Side-chain changes in a minibinder against TolA

The surface covered on TolA, a cell envelope integrity protein of Enterobacteriaceae, consisted mainly of a helix rich in small and hydrophobic residues and an exposed strand beside it. A 75-residue minibinder paired its first strand with that strand and laid its sheet across the helix. Nothing here was measured: all structures and effects on binding were predicted.

Target sequence: MFAPSLGNLGSPTFPPEHSKIVVYAAQIRNAIVAEMYEPDAYKGKTCSIRIYLQPDGSVNSATAKEGDAKLCKAAISAITRAKIPAAPDNETYQRVKNAALDFRL

Starting binder: QDIIRAIKFEGSEPDIGHLAKPVGNNPYGEEVYLYRDDDRYFIYILDKNYNVLVAEEISKDTFERLVKIEEKLQQ

Each mutant was made from the current lead, meaning the best design up to that point. Replacements always refer to the binder.

1. H18F/L46K/V52M/E71D changed a histidine lying against TolA R29, a leucine against TolA V23, a peripheral valine and a glutamate with no lasting contact. The mutant was far less likely to bind, by the model, and could not be placed reliably. Putting lysine's charge against a valine may have hurt, but no replacement was tested alone.

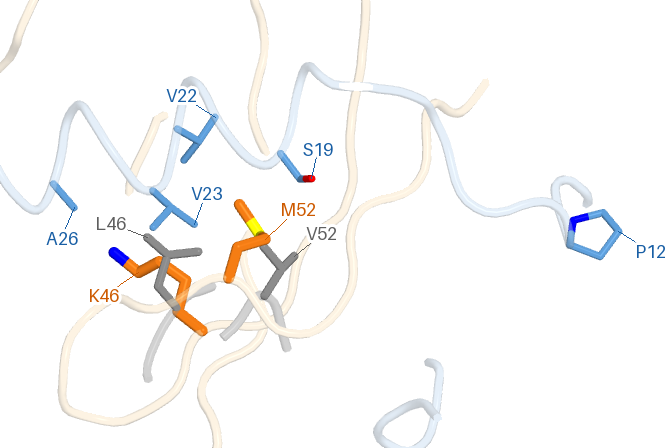
V52M and L46K near TolA S19, V22, V23 and A26, with old side chains gray, new ones orange and target residues blue. These views use one predicted model apiece and draw its polar contacts as dashes; the discussion ignores those that don't recur across predictions.

2. P22Y replaced a second-strand proline that had no stable contact with TolA. It was expected to enhance affinity and became the current lead. The tyrosine rested on TolA R29, while binder I7, F9 and H18 picked up contacts. An aromatic ring suits arginine's long, flat-ended side chain, and removing proline may also have steadied the strand.

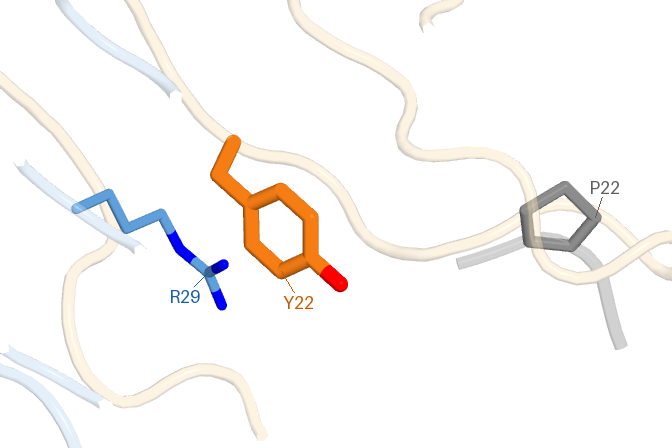
P22Y beside TolA R29, with the old binder laid onto the new pose.

3. Y33L exchanged the third-strand ring covering TolA V22 and A26. By the model, binding became less likely. Leucine reached the same residues, although binder E10 lost a salt bridge to TolA R50. A broad ring probably covered this shallow patch better.

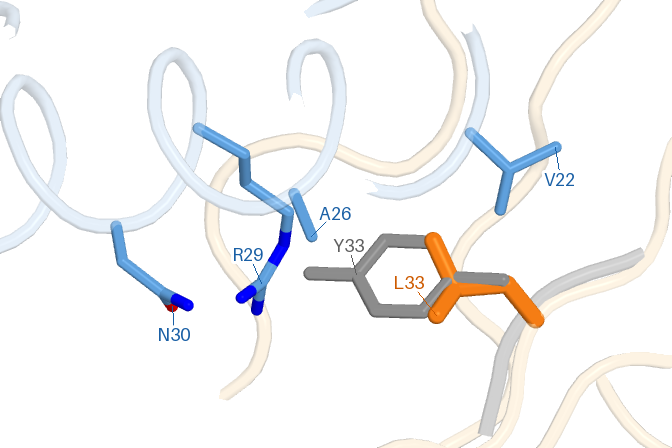
Y33L with TolA V22, A26, R29 and N30.

4. Y35F removed the hydroxyl from a third-strand ring touching TolA H18, I21 and V22. Predicted affinity was essentially unchanged, and the current lead stayed. Phenylalanine kept those contacts, suggesting that the hydroxyl was dispensable.

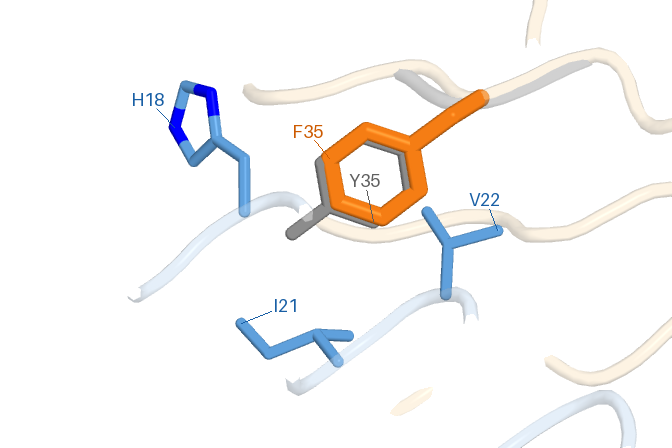
Y35F with TolA H18, I21 and V22.

5. I4L/K8L/Y22E/Y50V altered a loop isoleucine against TolA R29, I32, V33 and F103, a lysine backbone-paired with TolA A100, the tyrosine on TolA R29, and a loop tyrosine spanning TolA V23, A26, Q27 and N30. The set was expected to reduce affinity. Binder L4 traded TolA V33 for strand contacts, and L8 kept its pairing. Glutamate failed to hold TolA R29 despite its opposite charge, while valine lost TolA A26 and the N30 hydrogen bond. Losing the tyrosines was a plausible cause.

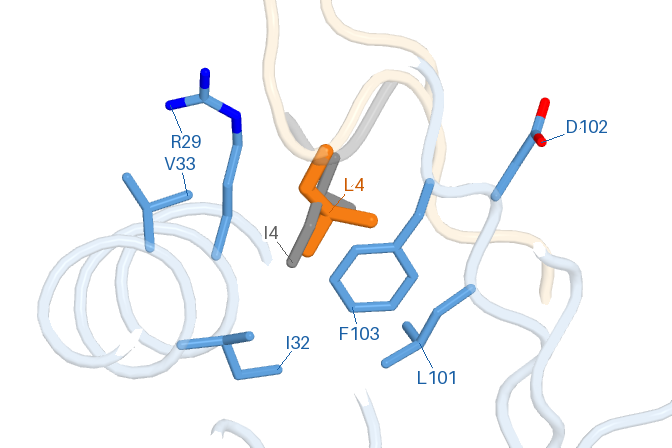
I4L with TolA R29, I32, V33, L101, D102 and F103.

6. Y33M/R40V/Y50T replaced both tyrosines around TolA A26 and an arginine grazing TolA P15. A large reduction in affinity was expected. The binder shifted, and none of the new side chains held a contact. The rings had probably helped seat the sheet on the helix.

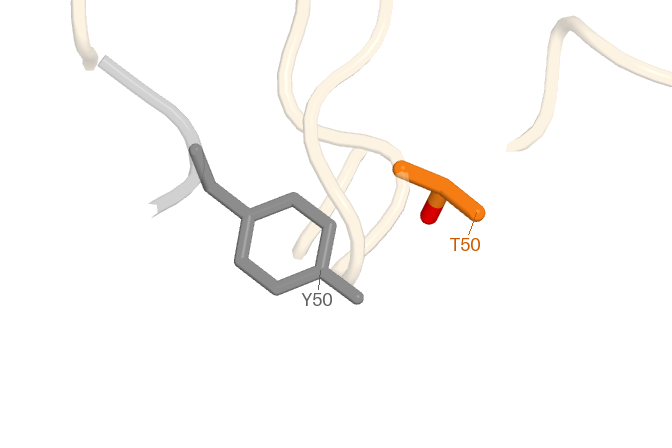
Y50T, with the old binder laid onto the new pose and no target residue close enough to draw.

7. A6T/H18L/Y33W/Y35F changed an alanine backbone-paired with TolA D102, a histidine now against TolA R95, and the third-strand tyrosines around TolA V22. The model made this mutant more likely to bind, and it became the current lead. Tryptophan added TolA A25 and R29 to its position's contacts, and leucine added TolA I21, while threonine and phenylalanine preserved the old ones. Wider hydrophobic coverage of the helix likely helped, though no single replacement could be credited.

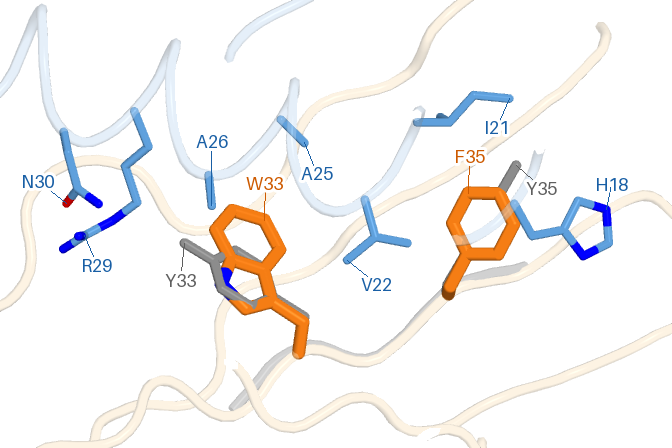
Y33W and Y35F with TolA H18, I21, V22, A25, A26 and R29.

8. I4M/Y44R/E70S involved the isoleucine beside TolA I32, a fourth-strand tyrosine over TolA H18, S19 and V22, and a helix glutamate salt-bridged to TolA R104. Together they were expected to reduce affinity. Methionine kept its predecessor's contacts, but arginine retained only TolA V22, and the salt bridge disappeared. Thinner coverage of the target helix may have been responsible.

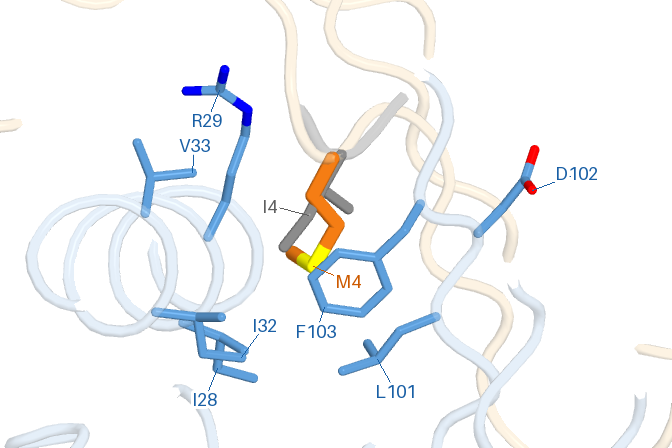
I4M with TolA R29, I32, L101 and F103.

9. D2R/E10I/P14G/E70D changed a marginal aspartate, a first-strand glutamate salt-bridged to TolA R50, a loop proline without steady contacts, and the glutamate paired with TolA R104. Enhanced affinity was expected, so this became the current lead. Isoleucine kept the backbone bond to TolA N98 and lay against TolA R50 and N98, while the other new residues made little or no contact. Both salt bridges were evidently expendable, and isoleucine's preference for strands may have helped.

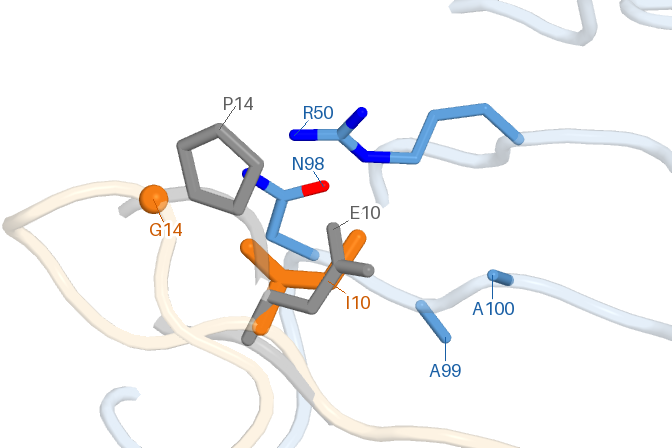
E10I and P14G with TolA R50, N98, A99 and A100.

10. I7Q/Y22F/L46N replaced a first-strand isoleucine among TolA A25, I28 and L101, the tyrosine on TolA R29, and the leucine on TolA V23. This mutant was less likely to bind, by the model. Glutamine hydrogen-bonded to the backbone of TolA A25 but lost I28, and asparagine lost TolA V23. Since phenylalanine still met TolA R29, polar groups at hydrophobic sites seemed the likelier problem.

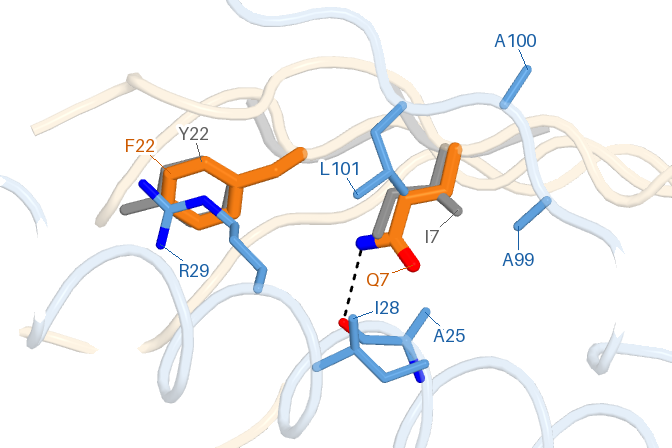
I7Q and Y22F with TolA A25, I28, R29 and L101.

11. T6P/L18G/Y22P/F42Y altered the threonine paired with TolA D102, the leucine on TolA I21 and R95, and the rings on TolA R29 and H18. Affinity was expected to fall sharply. The pose moved, and glycine gave up nearly all contact, although P22 still met TolA R29 and Y42 added TolA F14. Proline has no amide hydrogen, which probably explained the lost backbone bond at binder position 6.

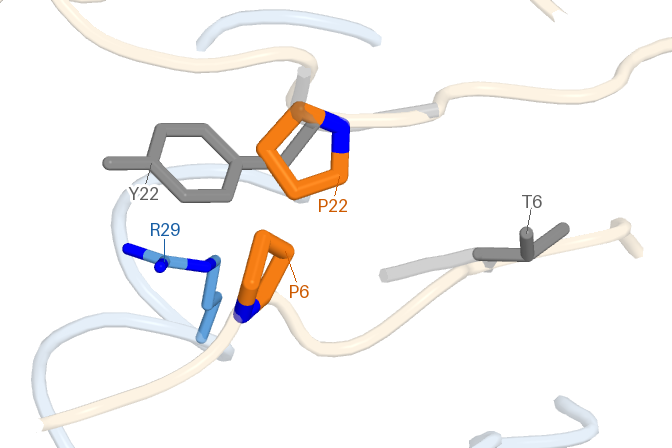
T6P and Y22P with TolA R29, the old binder laid onto the new pose.

12. G17Q/V23L/Q74N changed two second-strand residues and a helix residue, none in steady contact with TolA. Binding was more likely, by the model, and the mutant became the current lead. Only the new glutamine even brushed the target, at R95, so the contacts did not explain the gain.

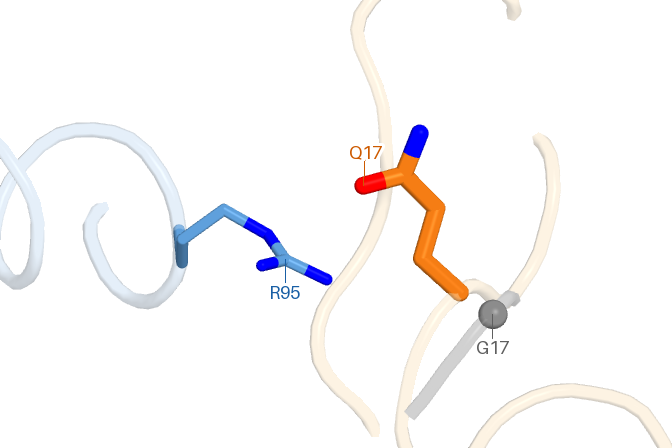
G17Q near TolA R95.

13. I10P/A20V/F42L replaced the isoleucine paired with TolA N98, an alanine skimming TolA A25, and the fourth-strand ring on TolA H18. The combination was expected to reduce affinity. Valine reached TolA V22 and A25, and leucine moved to TolA F14. Proline lost the backbone bond and the contact with TolA R50, plausibly fraying the strand pairing.

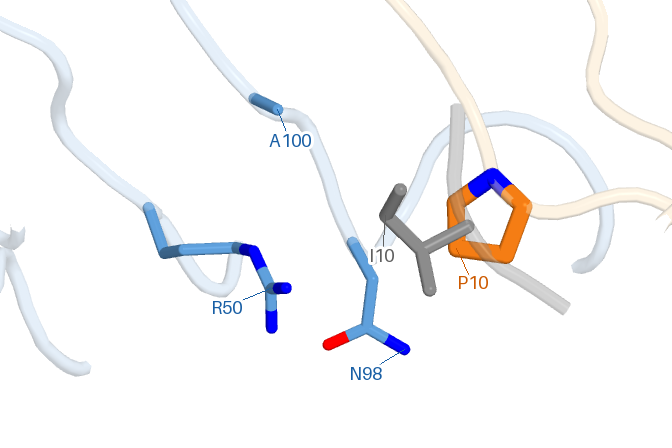
I10P with TolA R50, N98 and A100.

14. I3L changed a loop residue nestled against TolA V33, M36, P39, F103 and L105. Expected affinity stayed about level, and the replacement was not kept. Leucine lost TolA F103 but gained a backbone bond to TolA R104, so this hydrophobic patch seemed to accept either shape.

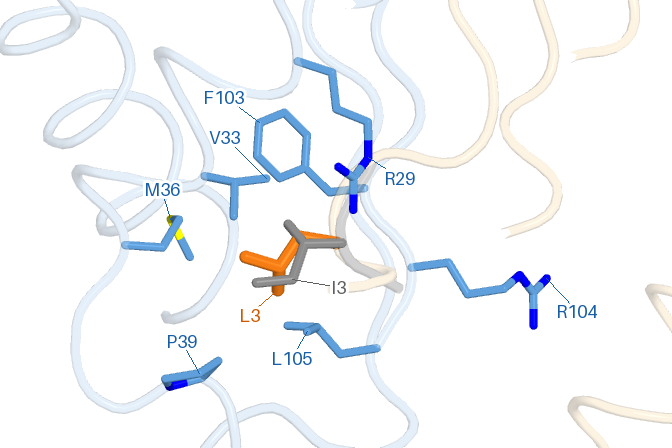
I3L with TolA V33, M36, P39, F103, R104 and L105.

15. Q17F/A20V/D37Q/Y44W altered residues lightly touching TolA R95 and A25, an aspartate lying against and hydrogen-bonded to TolA H18, and the tyrosine over TolA H18, S19 and V22. By the model, the mutant was much less likely to bind. Yet phenylalanine and valine made firmer contact, glutamine kept the hydrogen bond, and tryptophan covered the same residues. Binder I7 lost TolA I28, hinting that the added bulk disturbed the fit, but the contacts did not account for so large a drop.

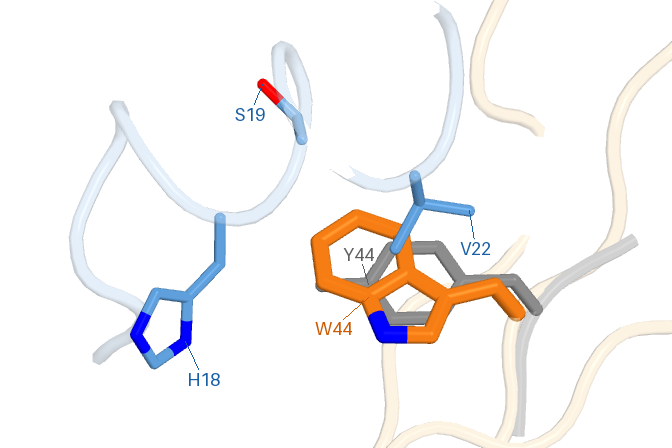
Y44W with TolA H18, S19 and V22.

16. D38H replaced a loop aspartate with no persistent target contact. No appreciable change in affinity was expected, and the current lead stood. Histidine also found no partner, which probably explained the neutral result.

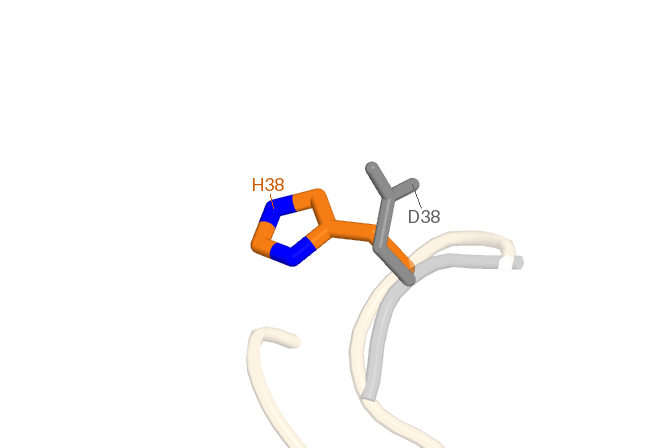
D38H, with no target residue close enough to draw.

The best design was mutant 12, which also carried the replacements of mutants 2, 7 and 9. By the model, it was far more likely to bind than the starting binder, and its interface was predicted with confidence.

Final binder: QRIIRTIKFIGSEGDIQLLAKYLGNNPYGEEVWLFRDDDRYFIYILDKNYNVLVAEEISKDTFERLVKIDEKLNQ

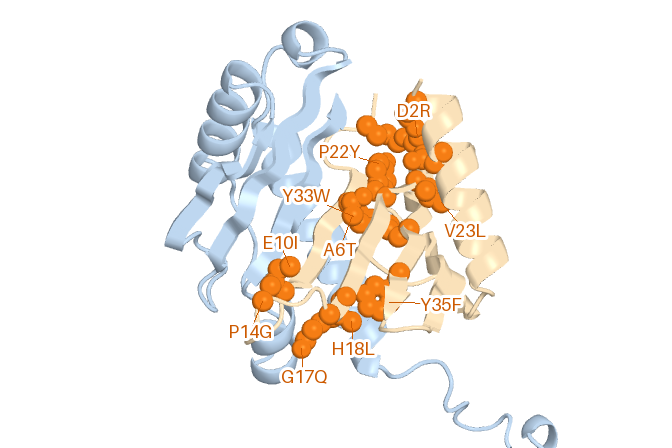
The final complex, with TolA pale blue, the binder pale orange and side chains that differ from the start as orange spheres.

Overall, the predictions favored an unbroken binder strand from position 5 to 10, backbone-paired with TolA N98, A100 and D102. They favored hydrophobic side chains along it and just before it: aliphatic at binder positions 3, 4, 7 and 10, with phenylalanine retained at 9. Over the target helix, the preferred designs had aromatic rings at binder positions 22, 33, 35, 42, 44 and 50, including tryptophan at 33, and leucines at 18 and 46. The salt bridges from binder positions 10 and 70 were not required.

The predictions disfavored proline in the pairing strand, polar residues at binder positions 7 and 46, smaller or charged substitutes for the rings, and several enlargements at once around positions 17, 20 and 44. Most of these preferences came from combined replacements, so the firmest were those tested alone: tyrosine over proline at 22, and tyrosine over leucine at 33.